User: This site on LYR motif-containing protein 2 from Mycena is mostly helical, with greasy side chains lying among acids and bases. How does an antibody Fv cover the former while accommodating the latter?

Target: MVLTLRHFILKQQVFNLYRYAIRNTRAIHDPLTRKETIMWIRAEFERNRHLTDLALIEDKLKMGRRELKQVLPTASSSSHSH

Starting Fv: VH: EVQLQESGPSLVKPSQTLSLTCSVTGDSMTFLQRSWIRKFPGNKLEYMGYILLGNYKFYHPSLKSRISITRDTSKNQHYLQLSSVTTEDTATYYCANRYLEYWGEGTLVTVSA VL: DIVLTQSPATLSVTPGDSVSLSCRASQSVSKYLHWYQQKSHESPRLLIKYGSILESGIPSRFSGSGSGTDFTLSINSVETEDFGMYFCQQSLELPYTFGGGTKLEIK

Predicted complex (target, then binder):
Amino acid sequence: MVLTLRHFILKQQVFNLYRYAIRNTRAIHDPLTRKETIMWIRAEFERNRHLTDLALIEDKLKMGRRELKQVLPTASSSSHSH
Amino acid sequence: EVQLQESGPSLVKPSQTLSLTCSVTGDSMTFLQRSWIRKFPGNKLEYMGYILLGNYKFYHPSLKSRISITRDTSKNQHYLQLSSVTTEDTATYYCANRYLEYWGEGTLVTVSA
Amino acid sequence: DIVLTQSPATLSVTPGDSVSLSCRASQSVSKYLHWYQQKSHESPRLLIKYGSILESGIPSRFSGSGSGTDFTLSINSVETEDFGMYFCQQSLELPYTFGGGTKLEIK
Repeated sequence: MVLTLRHFILKQQVFNLYRYAIRNTRAIHDPLTRKETIMWIRAEFERNRHLTDLALIEDKLKMGRRELKQVLPTASSSSHSH
Repeated sequence: EVQLQESGPSLVKPSQTLSLTCSVTGDSMTFLQRSWIRKFPGNKLEYMGYILLGNYKFYHPSLKSRISITRDTSKNQHYLQLSSVTTEDTATYYCANRYLEYWGEGTLVTVSA
Repeated sequence: DIVLTQSPATLSVTPGDSVSLSCRASQSVSKYLHWYQQKSHESPRLLIKYGSILESGIPSRFSGSGSGTDFTLSINSVETEDFGMYFCQQSLELPYTFGGGTKLEIK
């Protein structure tokens, strides 16, 4: 029961991170770079889509958030128009 | 079906620059990330570095002063340059994706006078 | 750099034997340990990822176990096509590092 709820919560966090990442590519002005970044985000989530080990999923969420901060424009000081 | 193919000179003289090309055919996802690995005589493997999205790079610290990994998006090609080579750089060179799931066939580069 | 130590260096077996190959890390790599096979004149082939996940297309006689510092690749009933080199590789920290390899050879 607890494992089932945690599995559902982690799936929601993965989906939310994916949607956040795709939406933030709008801040990338160069069309080729934006397209490649979208393709890369999709490939990274697809590579991990079928993981069932919850601890590994949690680790990859942490690593994914860090990597997305490096690749996507930051919103901490300002948001760049597109 | 992604295929990776290394190409370049098989013989390089000491002090020159080793230059290799990794060409990719098939699905475009492997075009975004490229690792380079080399295998020395005696079966020792060394991870050399990667490039992601053209501007995010990692280089092995022992190679940092001599290595350059770049790409040409229009040609779907990635490049390895290793300067000031010695006979100790003789190895089979492989390109792969960043996570080492897909490897090229490898190319032997001999550094000899 | 994280050092991976593989043992034994060479393992001589008869087809049909079951074997285990060891990889020990100098510090914990969590589950970020992967196993590769390399046959003569071929490129490395990913067998096991994240300690125990079988890569698609790899026969089920291959399995992996371990976490942290001690990892094992097992081959249940070795077949003639399994002879060659086996490497472990860690992906927790850059630079990624490889073990020195275990040669699996026919007795």

Expert: Every structure and effect discussed here is a computed prediction, unverified by experiment. Numbering is sequential along each chain; binder residues carry VH or VL, and unprefixed residues are the target's.

Initially, VH L32, VH L52 and VH L53 surround W40, while VL Y32 and VL Y50 rest on L56. Salt bridges join VH R71 to E36, VH R98 to E67, VH E101 to R47 and VL K31 to D53. This design is the reference until a better candidate replaces it.

User: Does binding get worse or better with VH Y99K, in CDR-H3?

Expert: Much worse, most likely. The tyrosine hydrogen-bonds to E44 and lies against E44 and R47; with lysine, the complex has no reliable pose. Lysine could complement E44, but perhaps suits neighbouring R47 less well than an aromatic ring does.

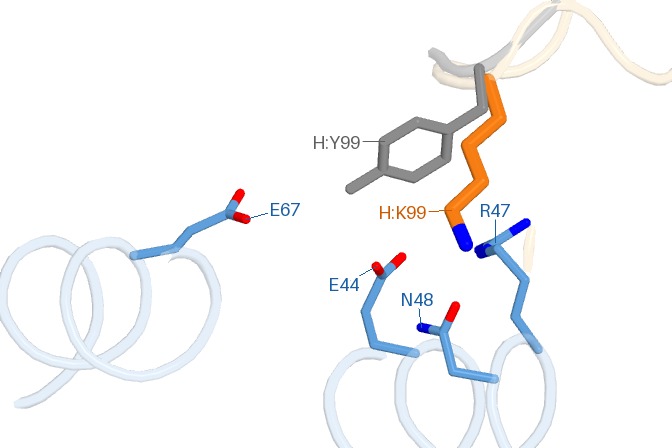
VH Y99K laid onto the reference pose, with the old side chain gray, the new one orange, and target E44 and R47 blue. Each close-up shows one of several predicted models, with close polar atoms joined by dashes; only those that persist from model to model count as bonds in the text.

User: Estimate whether VH L32G with VH Q33W, in CDR-H1, improves, impairs or maintains binding.

Expert: Likely impairs. The leucine covers E36, M39 and W40, while the glutamine grazes W40 and E44. The candidate cannot be placed with confidence. Glycine removes packing surface and may loosen the loop, but neither edit is isolated.

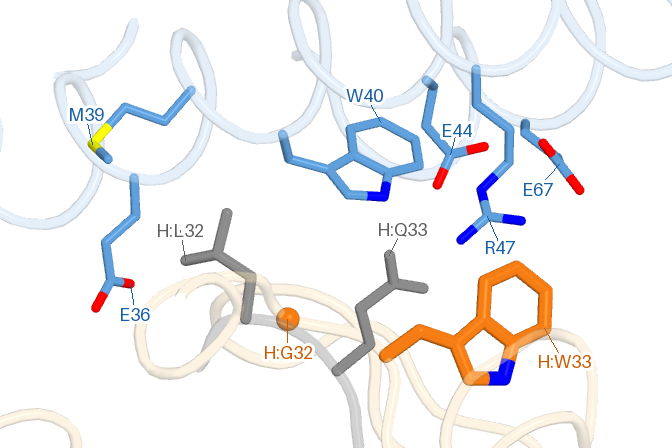
VH L32G and VH Q33W, with target E36, M39, W40 and E44.

User: I only want edits that improve binding. Does VH Y99R with VL Y32A qualify?

Expert: It doesn't; predicted binding falls sharply. One ring is taken from E44 and R47, the other, in CDR-L1, from L56, D59 and M63, and no dependable pose emerges. Either loss could contribute.

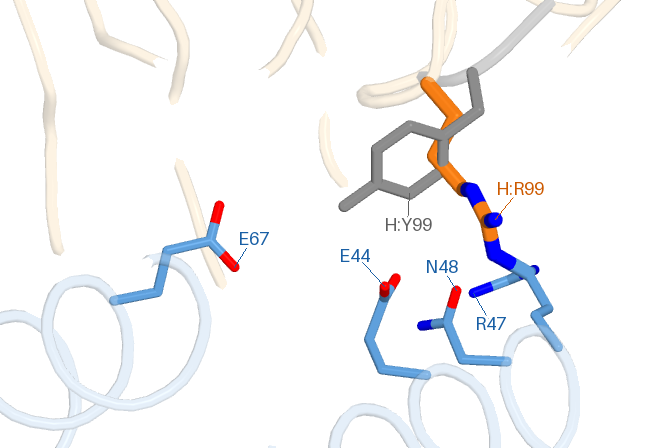
VH Y99R, with target E44, R47, N48 and E67.

User: Is binding worse or better with VH R98V?

Expert: Far worse, most likely. This CDR-H3 arginine pairs with E67, and the valine candidate has no clear binding geometry. Valine offers neither charge nor reach, which suggests that the salt bridge matters.

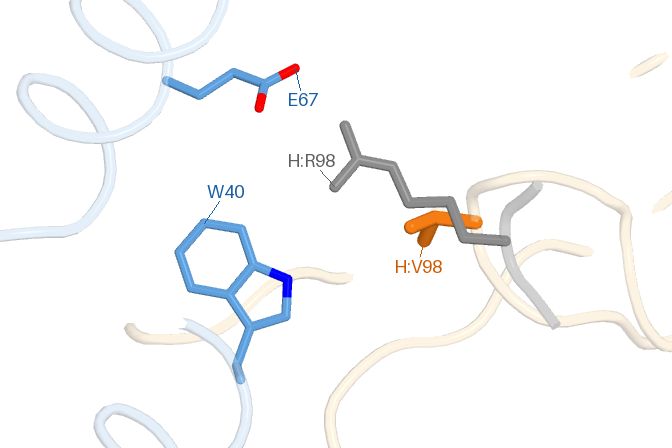
VH R98V, with target W40 and E67.

User: What is your estimate for VH Y99W?

Expert: It likely maintains binding, so the reference stays. Tryptophan keeps the hydrogen bond to E44 and the packing against R47. Like tyrosine, it combines a flat ring with a hydrogen-bond donor, plausibly making it an even trade.

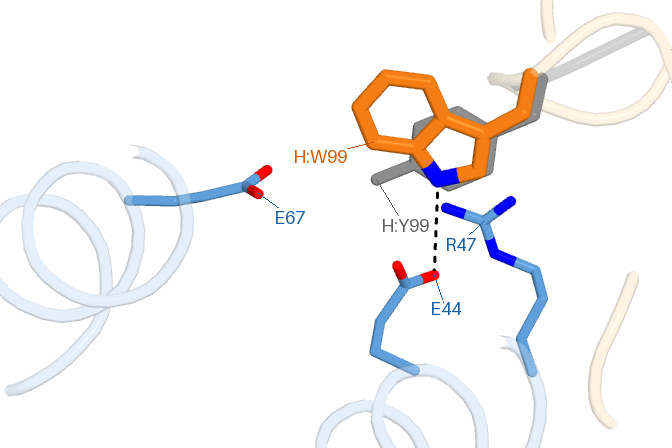
VH Y99W, with target E44, R47 and E67.

User: Does VH G54R, in CDR-H2, qualify as an improvement?

Expert: It qualifies; predicted binding goes up, and this becomes the reference. Glycine makes no consistent contact, whereas arginine reaches target L32 and forms a salt bridge with E36. Its length and charge appear to extend the interface.

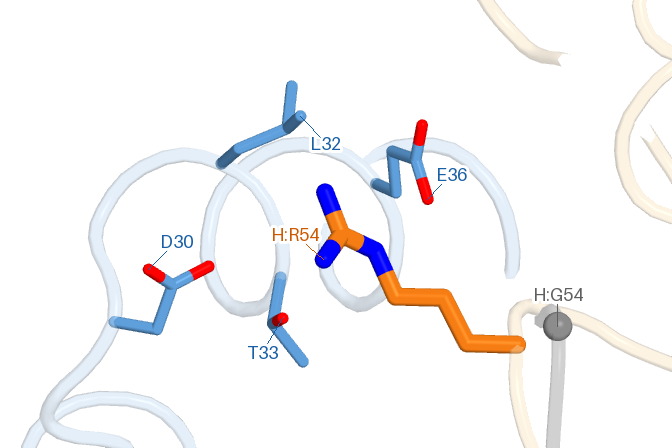
VH G54R, with target L32, T33 and E36.

User: Do VH Y99W, VL S30R and VL Y32I together make binding worse or better?

Expert: Better, most likely, and all three carry forward. In CDR-L1, VL R30 replaces serine's hydrogen bond to D59 with a salt bridge and packing. VL I32 only brushes L56 and D59, where tyrosine sits closely. VH W99 lies against E44 and R47 without tyrosine's hydrogen bond, and VH Y56 loses its bond to the Q70 backbone. The new charge pair may outweigh these losses, though it is not tested alone.

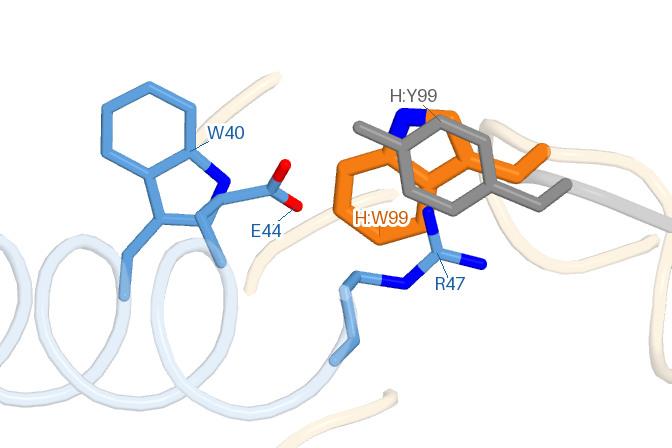
VH Y99W, with target W40, E44 and R47.

User: Estimate the effect of VL Y50R, in CDR-L2.

Expert: It likely impairs binding severely. Tyrosine rests on L56 and K60 and hydrogen-bonds to K60. Arginine finds no lasting contact, and VH L32 also slips off M39. A positive charge probably fits poorly beside that lysine.

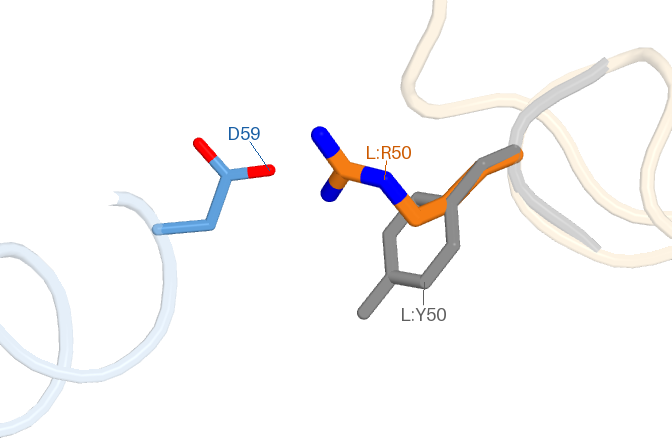
VL Y50R, with the reference binder laid onto the new pose and target D59 shown.

User: Does VH L53Q make the cut?

Expert: It doesn't; expected binding goes down. This CDR-H2 leucine nestles among E36, T37, W40 and V71, while glutamine only hydrogen-bonds to T37. That bond and a new salt bridge from VH R98 to E44 apparently cannot repay the lost nonpolar packing.

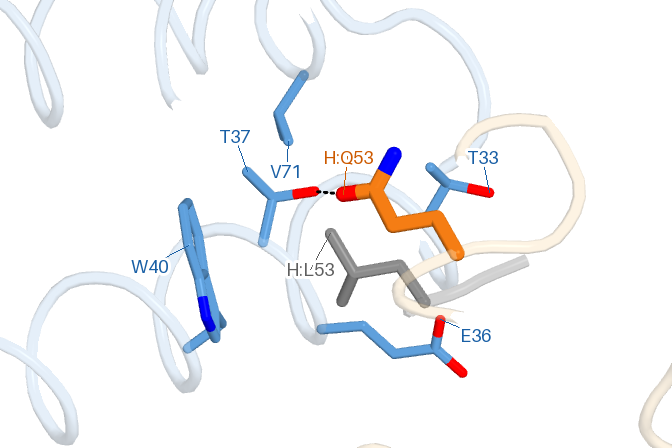
VH L53Q, with target E36, T37, W40 and V71.

User: Is binding worse or better with VH M29V plus VH Q33W?

Expert: Better, most likely, making this the reference. Where glutamine skims W40, tryptophan spreads across E36, M39, W40 and A43 and hydrogen-bonds to E36. Valine largely gives up methionine's hold on M39 and A43, VH L32 loses its packing, and VH Y56 gains a hydrogen bond to Q70.

The indole seems to take over its neighbours' patch. Since it also appears in the poorer candidate with VH L32G, any benefit may depend on those neighbours.

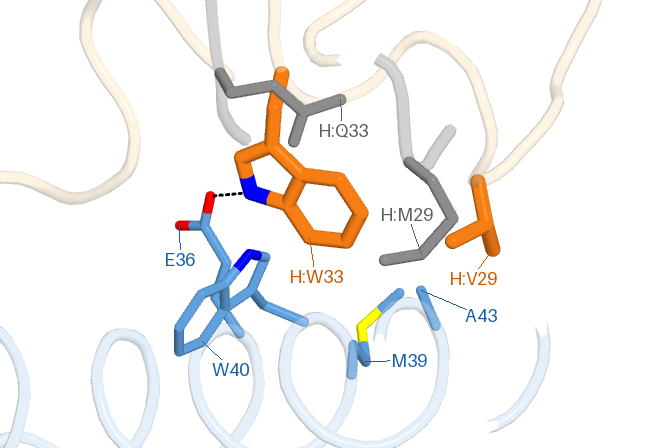
VH Q33W and VH M29V, with target E36, M39, W40 and A43.

User: Would VH L32F, VH L53R and VL R30F together improve, impair or maintain binding?

Expert: They likely impair it greatly. In the reference, VH L32 hardly reaches M39, VH L53 contacts E36, T37 and V71, and VL R30 pairs with D59. The candidate gives no trustworthy pose. Putting charge on a nonpolar patch and removing it from a salt bridge are both plausible costs.

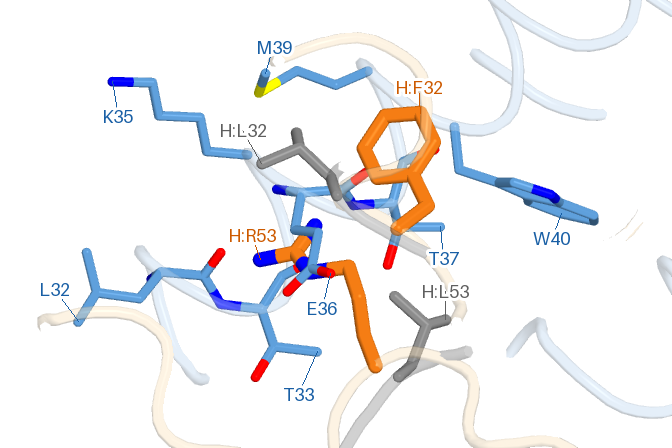
VH L53R and VH L32F laid onto the reference pose, with target E36, T37, M39 and W40.

User: Does VL R30Y alone qualify?

Expert: It doesn't; predicted binding drops steeply. Tyrosine still lies against D59 but cannot form the salt bridge, and renewed packing of VH L32 on M39 does not compensate. This points to charge as arginine's main contribution.

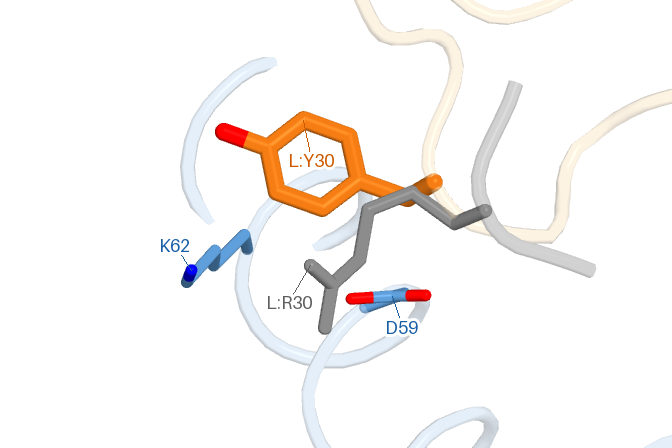
VL R30Y, with target D59 and K62.

User: Is binding worse or better with VH L32N, VH Y56Q and VL Y50F?

Expert: Much worse, most likely. VH N32 exchanges a faint contact with M39 for one with E36. VH Q56 hydrogen-bonds to the Q70 backbone but lacks tyrosine's packing on Q70 and V71. VL F50 stays against L56 and K60 but, having no hydroxyl, loses the bond to K60. The effects cannot be separated.

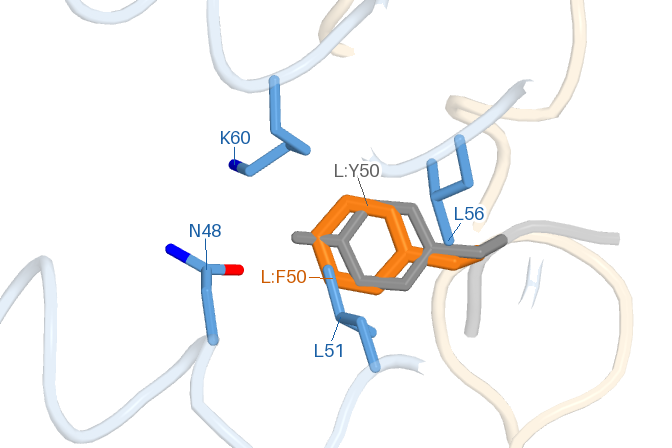
VL Y50F, with target L56 and K60.

User: Estimate what VH L53E does to binding.

Expert: Likely impairs. Glutamate abandons leucine's contacts with E36, T37 and V71 and merely grazes T33. VH W33 also loses its hold on E36, although VH V29 and VH L32 settle against M39. Repulsion between the new acid and E36 may compound the lost packing.

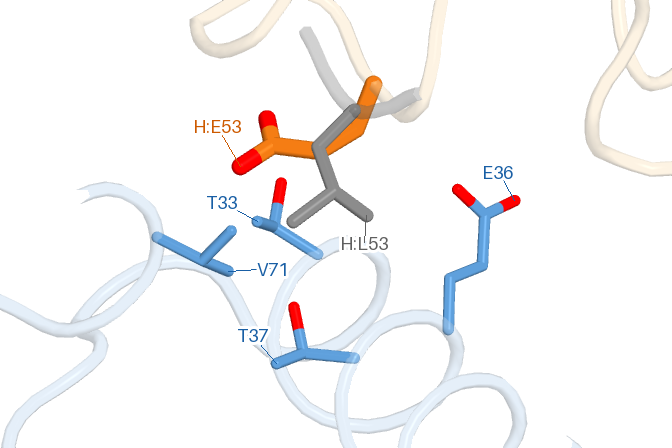
VH L53E, with target T33, E36, T37 and V71.

User: Does VH L53V qualify?

Expert: It qualifies; modelled binding goes up, and it becomes the reference. Valine keeps the contacts with E36, T37 and V71 and adds W40. Next door, VH R54 gains packing on I28 and P73 and a hydrogen bond to the V71 backbone. A smaller, still nonpolar side chain may let the loop sit closer.

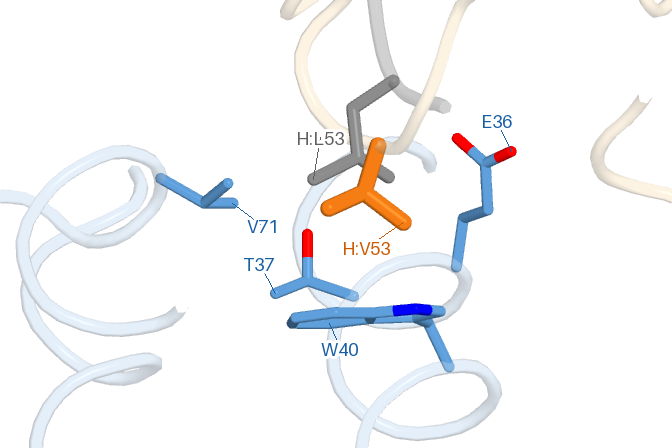
VH L53V, with target E36, T37, W40 and V71.

User: Which design is best overall?

Expert: That one, carrying VH M29V, VH Q33W, VH L53V, VH G54R, VH Y99W, VL S30R and VL Y32I. It is predicted to bind far better than the start, with a confidently modelled interface.

Final Fv: VH: EVQLQESGPSLVKPSQTLSLTCSVTGDSVTFLWRSWIRKFPGNKLEYMGYILVRNYKFYHPSLKSRISITRDTSKNQHYLQLSSVTTEDTATYYCANRWLEYWGEGTLVTVSA VL: DIVLTQSPATLSVTPGDSVSLSCRASQSVRKILHWYQQKSHESPRLLIKYGSILESGIPSRFSGSGSGTDFTLSINSVETEDFGMYFCQQSLELPYTFGGGTKLEIK

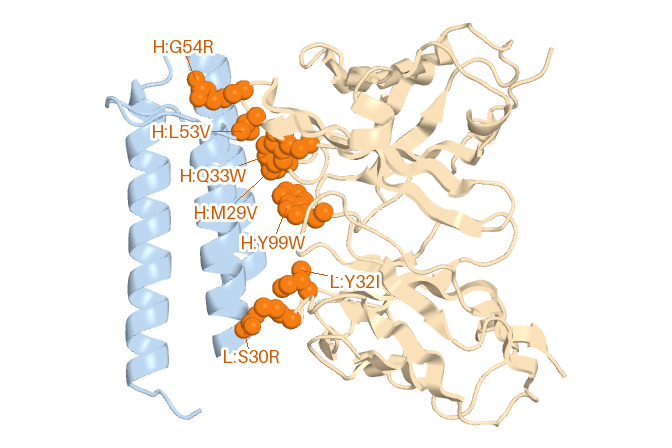
The final complex, with the target pale blue, the binder pale orange and side chains that differ from the start as orange spheres.

User: What does this target want from a binder?

Expert: The predictions favor nonpolar cover around W40: a broad ring at VH W33, leucine at VH L52 and a compact side chain at VH V53. They also favor aromatics that can hydrogen-bond, with VH W99 or tyrosine at E44 and R47, VH Y56 at Q70, and VL Y50 at K60.

Around these, they favor matched charges, most clearly VH R98 with E67 and VL R30 with D59. VH R71, VH E101 and VL K31 keep their salt bridges, though no edit probes them. VH R54 adds reach, ending up against the target's loops and the V71 backbone.

They argue against polar or charged replacements for VH V53, positive charges in place of the rings at VH 99 and VL 50, and neutral replacements for the arginines facing E67 and D59.